# Designing a nanobody against an archaeal DUF3006 protein

Our target was a DUF3006 domain-containing protein from a Nitrososphaerota archaeon, possibly just one domain of it.

Target sequence: MLVKIQEIIADKVKVVELDIDNYGSVIPLRELELRLPEDDSVIKVLSSCEYAAIFTESDTNESGKTIILANSVSLDELNEEKKRAIDRMNKK

We started from this nanobody: EVQLVESGGGLVQAGGSLGLSCSASGLTFSISIMGWYRQAPGKQREFVARIYNNGVTKYADTVKGRFTISRDNAKNTVYLQMNSLKPEDTAVYYCSSRVPFSGQYWGQGTLVTVSS

Here is the predicted structure of the unmutated complex.
Amino acid sequence: MLVKIQEIIADKVKVVELDIDNYGSVIPLRELELRLPEDDSVIKVLSSCEYAAIFTESDTNESGKTIILANSVSLDELNEEKKRAIDRMNKK
Amino acid sequence: EVQLVESGGGLVQAGGSLGLSCSASGLTFSISIMGWYRQAPGKQREFVARIYNNGVTKYADTVKGRFTISRDNAKNTVYLQMNSLKPEDTAVYYCSSRVPFSGQYWGQGTLVTVSS
């Protein structure tokens, strides 16, 4: 999931879920509130970036989602990787 | 095609040191989360170390203070320096990668044997 970081509050983070079109334009999709893991390494990454690629899992017996991994990203690097991912799919 | 190729495995005496490398291709390495996992015979694969693209690291408690993960983005390579090795560190060590828009990728593994 690609996100823009809005705010980190206690054990949660507010984000805007994003898409990137084929022209490199950022498209806001929706606002989300995600749970932070107990592992402070994810918090350190999220505190240092505007855009992140995040990986989540659904909370057991709850409707929420918890972040398990996060990566700081730039839009140029994201566009490069999106092209690689499309190329991998097309080679099937 | 994403390829992760580990190297540096071998036989080492307890108390010794060994350095592992993993070369990555087919992905944008500068936005990858790189990691090392290991699997001993008859056991489940377990987390060893992770390095985020901004240099933040995480280690399993069993290896803290003994192992160091690092990365060289210019060479698309991640390293695991293993010091003060113990027989219980004997395992196949796997490189892993996570990049946006994709799942998790795995290397073939490299065997590390620590003799007592």

Let's get our bearings, numbering each chain sequentially rather than by an antibody scheme. In the middle of the target's site lay strands carrying F55 and L69 through S72. One flank held D39 and a helix with S41, K44, V45 and S48, and the other a highly charged helical stretch from E77 to R88.

All structures, and all judgments of whether binding rose, fell or held, were computed rather than measured.

## 1. I33->T

Carrying I33->T, the binder formed a weaker predicted interaction than the starting design. Isoleucine had rested against target L69, A70 and N71. The mutant could not be placed reliably, but threonine may have been too small and polar for that strand.

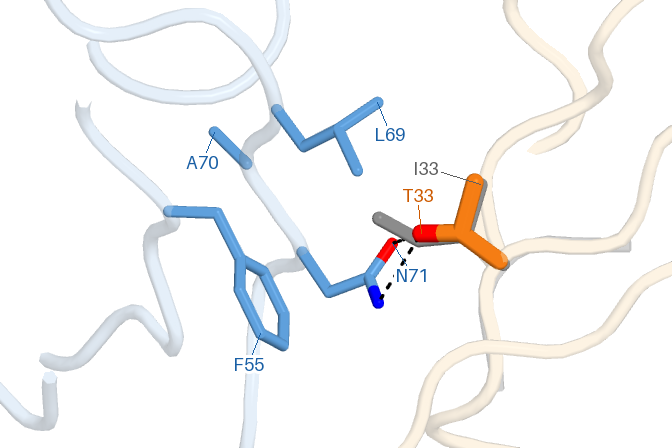
Here is I33->T beside target F55, L69, A70 and N71, with the old side chain gray, the new one orange and target residues blue. In every panel, a dashed line is a polar contact in that particular model; the text goes by what most predictions agree on, which may be fewer bonds.

## 2. Y52->H/N53->S/V56->I

With Y52->H/N53->S/V56->I, the binder was predicted to bind far better than the starting design. H52 traded tyrosine's hydrogen bond to target S41 for one to the A70 backbone, while binder R50 picked up S41. S53 added a hydrogen bond to target N71, and I56 kept valine's partners. Better bonding along the strand may have helped, though no replacement was isolated. We carried all three forward.

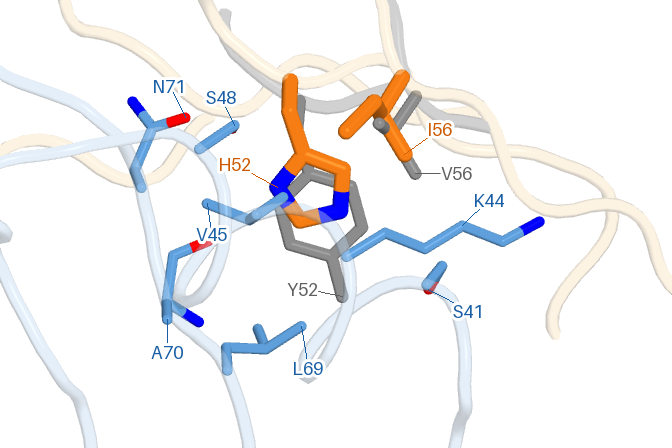
Y52->H/V56->I is shown near target S41, K44, V45 and A70.

## 3. I31->V/R50->K/I56->L

Introducing I31->V/R50->K/I56->L sharply lowered predicted affinity relative to the best design so far. The shorter V31 no longer reached target L78. K50 kept the salt bridge to target D39, but both K50 and L56 lost target S41. Any of these losses could have mattered.

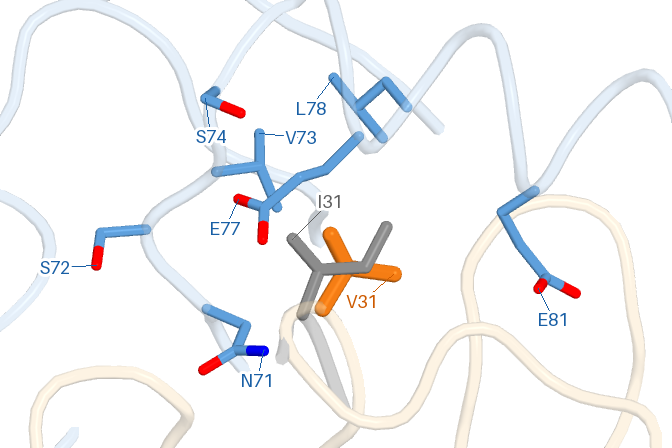
I31->V appears among target V73, E77, L78 and E81.

## 4. I33->S

According to the prediction, I33->S made the binder worse at holding the target. Isoleucine's packing against target L69 and N71 gave way to a backbone hydrogen bond with N71, while binder S53 lost its bonds to that residue. As with threonine, a small polar group seemed a poor substitute for hydrocarbon.

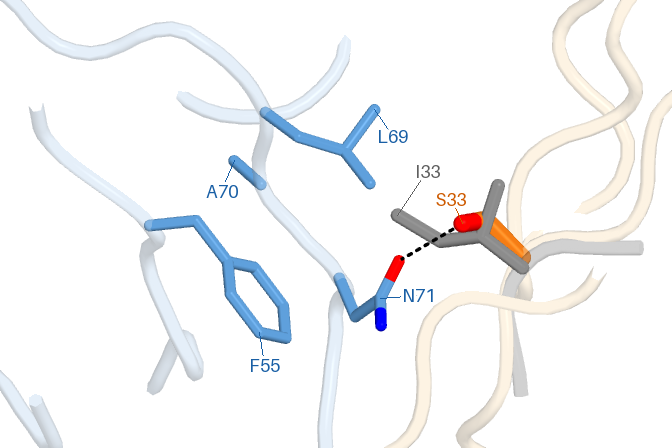
I33->S is shown beside target L69, A70 and N71.

## 5. I56->N/V99->R/F101->L

The binder with I56->N/V99->R/F101->L fell far short of the best design so far in predicted binding. I56 had touched target S41, K44 and V45; V99, target E81; and F101, target L2, L78, E81 and K82. Lost nonpolar packing was plausible, but no dependable structure emerged to show it.

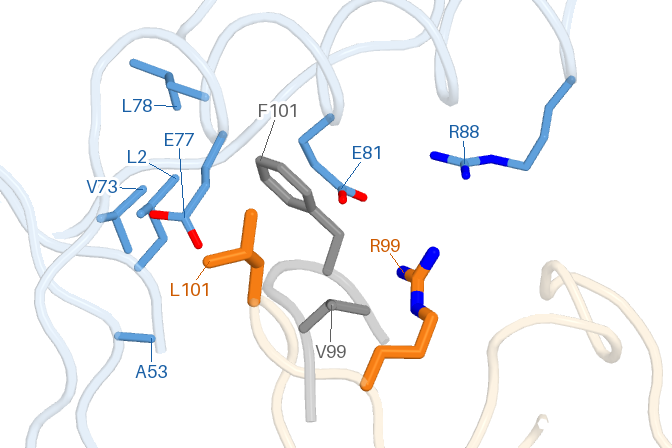
V99->R/F101->L appears with target L2, L78, E81 and R88.

## 6. T28->L

The binder was altered by T28->L, and its modelled grip loosened greatly. In CDR1, threonine's side chain had hydrogen-bonded to target E81 and R84. Leucine kept the backbone bond and packed more widely, which apparently could not replace a hydroxyl among those charges.

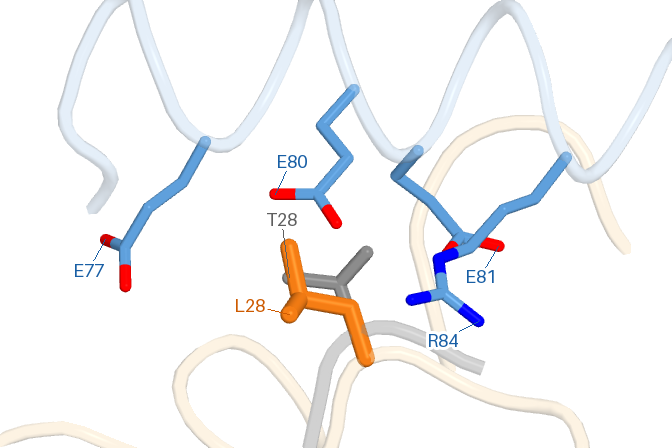
T28->L faces target E77, E80, E81 and R84.

## 7. T28->I/H52->Y/S53->P

Carrying T28->I/H52->Y/S53->P, the binder formed a far weaker computed interaction than the best design so far. Its placement was uncertain. The old residues had hydrogen-bonded to target A70, N71, S72, E81 and R84, and some bonds were probably lost: isoleucine lacks a hydroxyl, and proline lacks even a backbone NH.

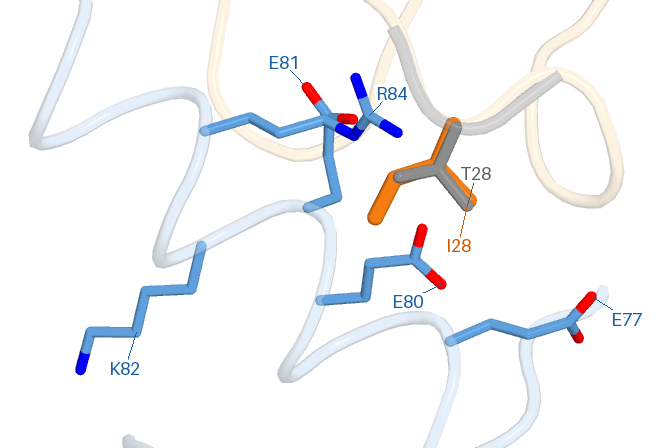
T28->I is overlaid on the earlier pose near target E81 and R84.

## 8. F101->D

With F101->D, the binder was expected to bind worse than the best design so far. This CDR3 ring had nestled against target L2, L78, E81 and K82, whereas aspartate found no lasting partner. A short, charged group presumably suited those leucines poorly.

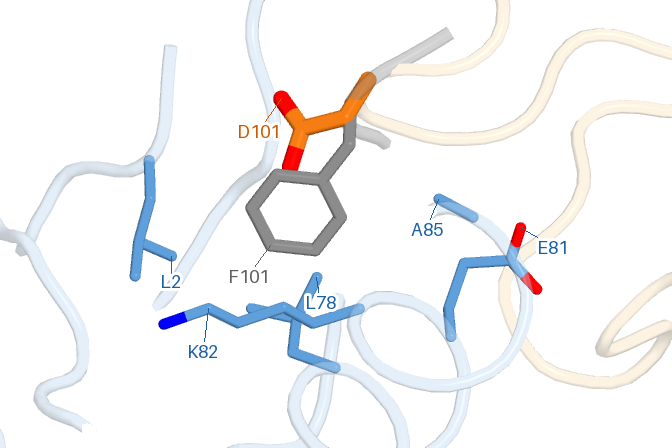
F101->D is shown with target L2, L78, E81 and K82.

## 9. I33->L

Introducing I33->L raised the binder's predicted affinity, and we kept it. Isoleucine had touched target L69 and N71, and leucine touched only N71, so the contacts did not explain the gain. Notice, though, that unlike serine and threonine, leucine preserved the nonpolar bulk.

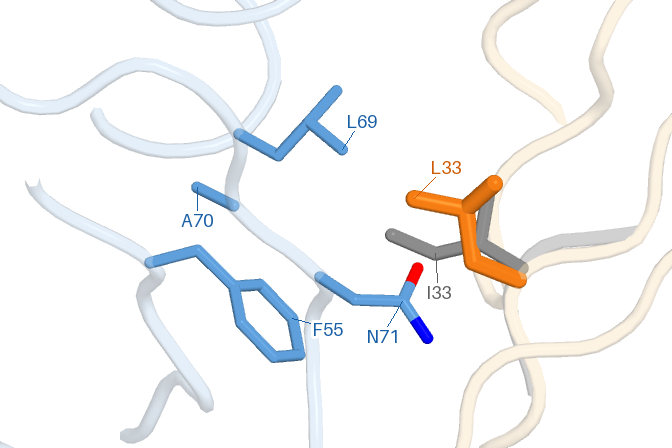
I33->L sits beside target F55, L69 and N71.

## 10. R50->L/K58->Y/S102->W

According to the prediction, R50->L/K58->Y/S102->W made the binder much worse at holding the target. R50 and K58 had formed salt bridges with target D39, and S102 a hydrogen bond with target R88. Removing both positive charges was a likely cost, but we had no trustworthy structure and could not separate the replacements.

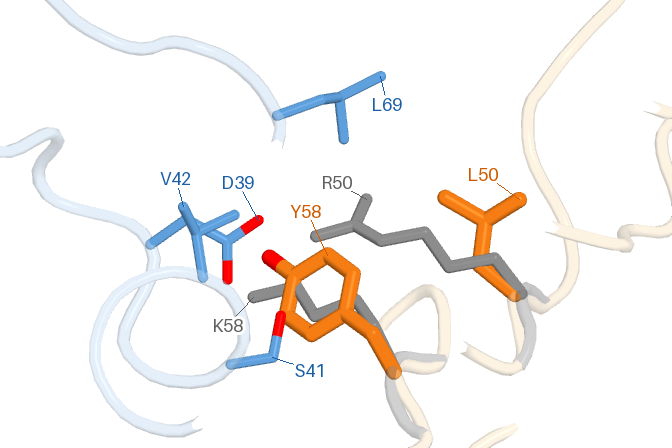
R50->L/K58->Y is overlaid on the earlier pose near target D39, S41 and L69.

## 11. H52->V

The binder with H52->V greatly underperformed the best design so far in predicted binding. Histidine had touched target V45 and bonded to the A70 backbone; valine instead lay against target F55, L69 and N71. Binder I31 also lost target N71 and L78, suggesting that the smaller side chain let the interface shift.

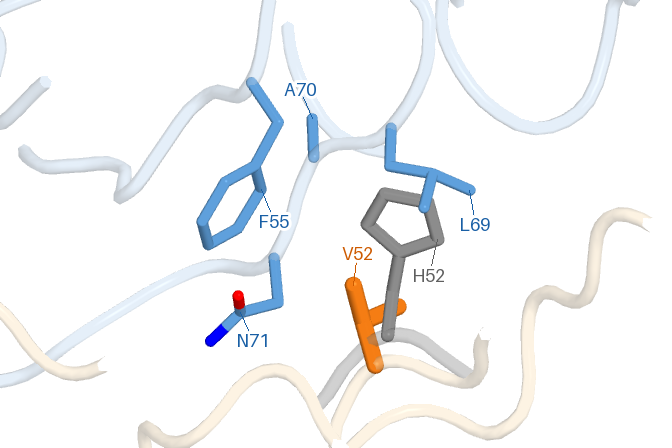
H52->V appears near target F55, L69 and N71, with the old binder overlaid on the new pose.

## 12. T28->I/I31->T/Y105->W

After T28->I/I31->T/Y105->W, the binder's computed grip was far looser. Position 28 lost its side-chain hydrogen bonds to target E81 and R84, and position 31 its packing against target V73, L78 and E81. W105 leaned on target R88, which tyrosine had only grazed, but that apparently did not compensate.

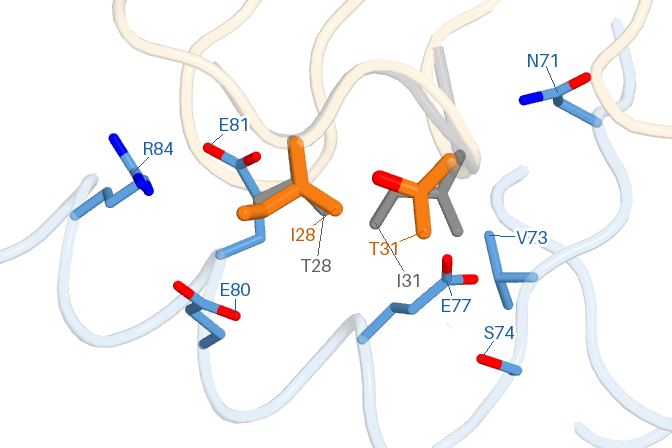
T28->I/I31->T is shown along target V73, E77, E81 and R84.

## 13. V99->I

Carrying V99->I, the binder formed a predicted interaction that roughly matched the best design so far. Valine had rested on target E81, while isoleucine merely brushed E81 and R88. The extra carbon seemed to add nothing, and valine stayed.

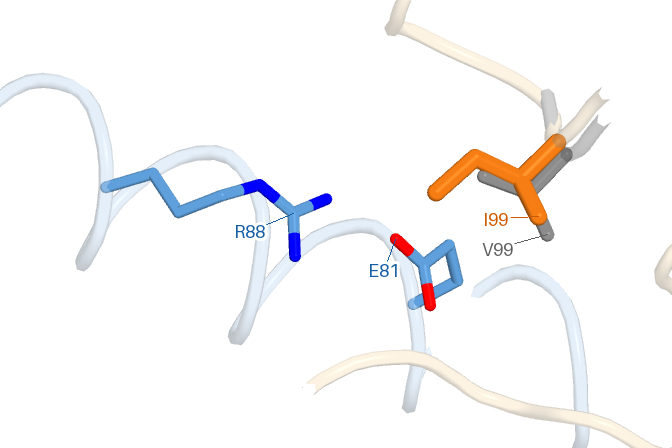
V99->I appears beside target E81 and R88.

## 14. T28->I

With T28->I alone, the binder was predicted to bind far worse than the best design so far. No reliable arrangement emerged. Isoleucine branches like threonine, so this result, like leucine's, pointed to the missing hydroxyl and its bonds to target E81 and R84.

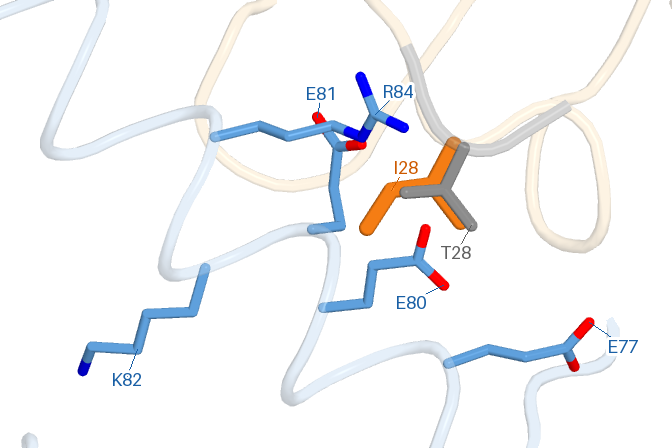
T28->I is superimposed on the earlier pose beside target E80, E81 and R84.

## 15. S53->D

Introducing S53->D greatly lowered predicted affinity. Aspartate gained a hydrogen bond to target S72 but lost serine's side-chain bond to target N71, and neighbouring contacts rearranged. The original asparagine had lacked that bond too, so perhaps a small, neutral hydroxyl fitted best.

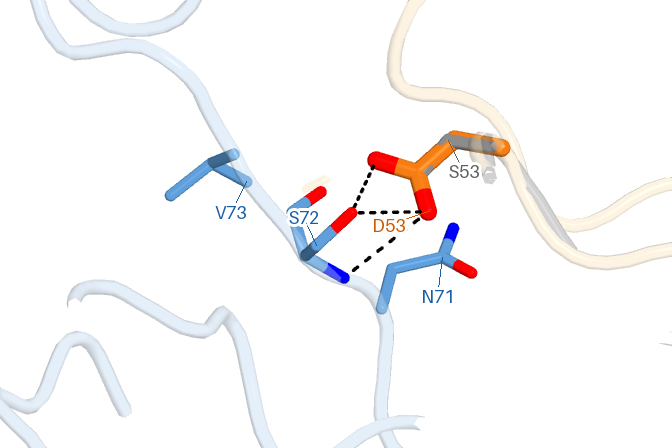
S53->D faces target N71, S72 and V73.

## 16. I31->R

According to the prediction, I31->R left the binder far less able to hold the target. Isoleucine had tucked among target V73, E77, L78 and E81. The mutant's position was unresolved, but arginine was probably too long and polar for that space, despite the nearby glutamates.

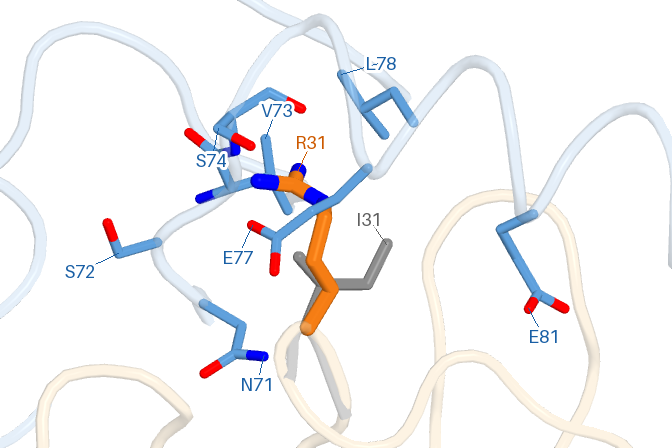
I31->R is overlaid on the earlier pose among target V73, E77, L78 and E81.

## 17. R98->I

The binder with R98->I was predicted to outbind the best design so far, and took its place. Arginine had lain against target F55 and L69. Isoleucine kept F55, while binder L33 now reached L69. Removing a charge from this greasy patch plausibly helped.

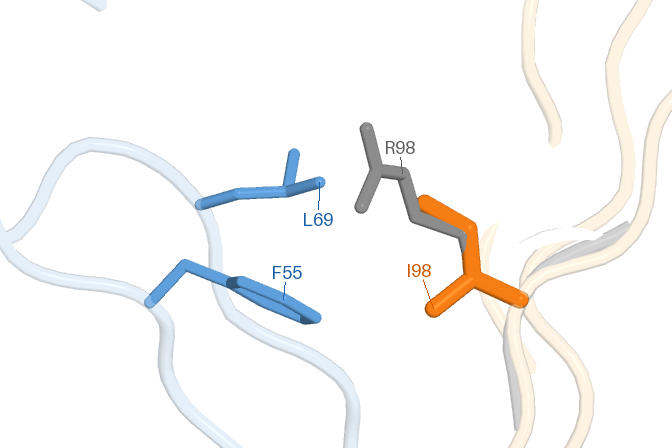
R98->I sits beside target F55 and L69.

## 18. V99->I

The binder, now carrying I98, was altered by V99->I, and its modelled grip stayed about the same. Again, valine's packing against target E81 became glancing contact with E81 and R88. We kept valine.

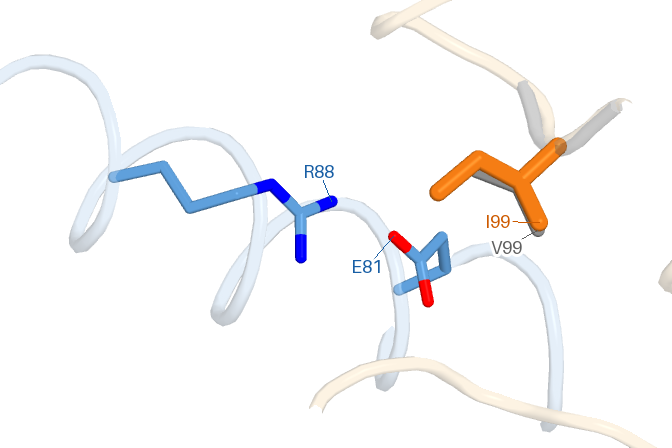
V99->I is shown near target E81 and R88.

## What this target wants

The best design overall carried I33->L/Y52->H/N53->S/V56->I/R98->I. Its interface was modelled with confidence, and it was predicted to bind far better than the start.

Final sequence: EVQLVESGGGLVQAGGSLGLSCSASGLTFSISLMGWYRQAPGKQREFVARIHSNGITKYADTVKGRFTISRDNAKNTVYLQMNSLKPEDTAVYYCSSIVPFSGQYWGQGTLVTVSS

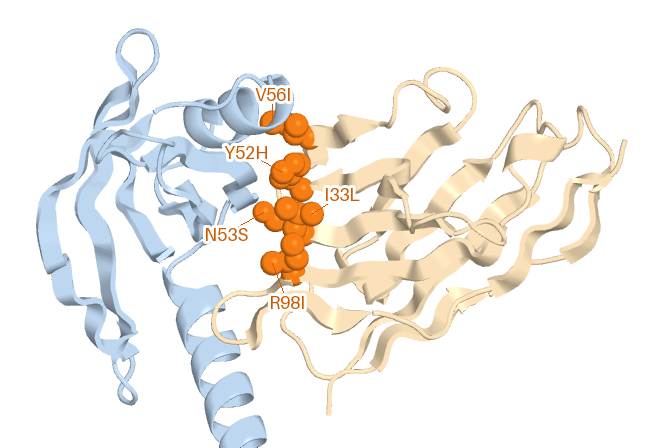
Here is the whole final complex, target pale blue and binder pale orange, with side chains that differ from the start as orange spheres.

So what should you take away? Against the target's charged helix, the predictions favored threonine's hydroxyl at binder position 28, with nonpolar I31 and F101 packed around target L78. Over the strands, they favored hydrophobic binder residues L33 and I98, and hydrogen bonds from binder H52 and S53 to target A70 through S72. On the other flank, binder I56 packed on the helix while R50 and K58 paired with target D39, although those three positions were changed only in combinations. Binder position 99 accepted valine or isoleucine.

The predictions argued against giving the binder hydrocarbon at 28, small polar groups at 33, valine at 52, arginine at 31, or aspartate at 53 or 101.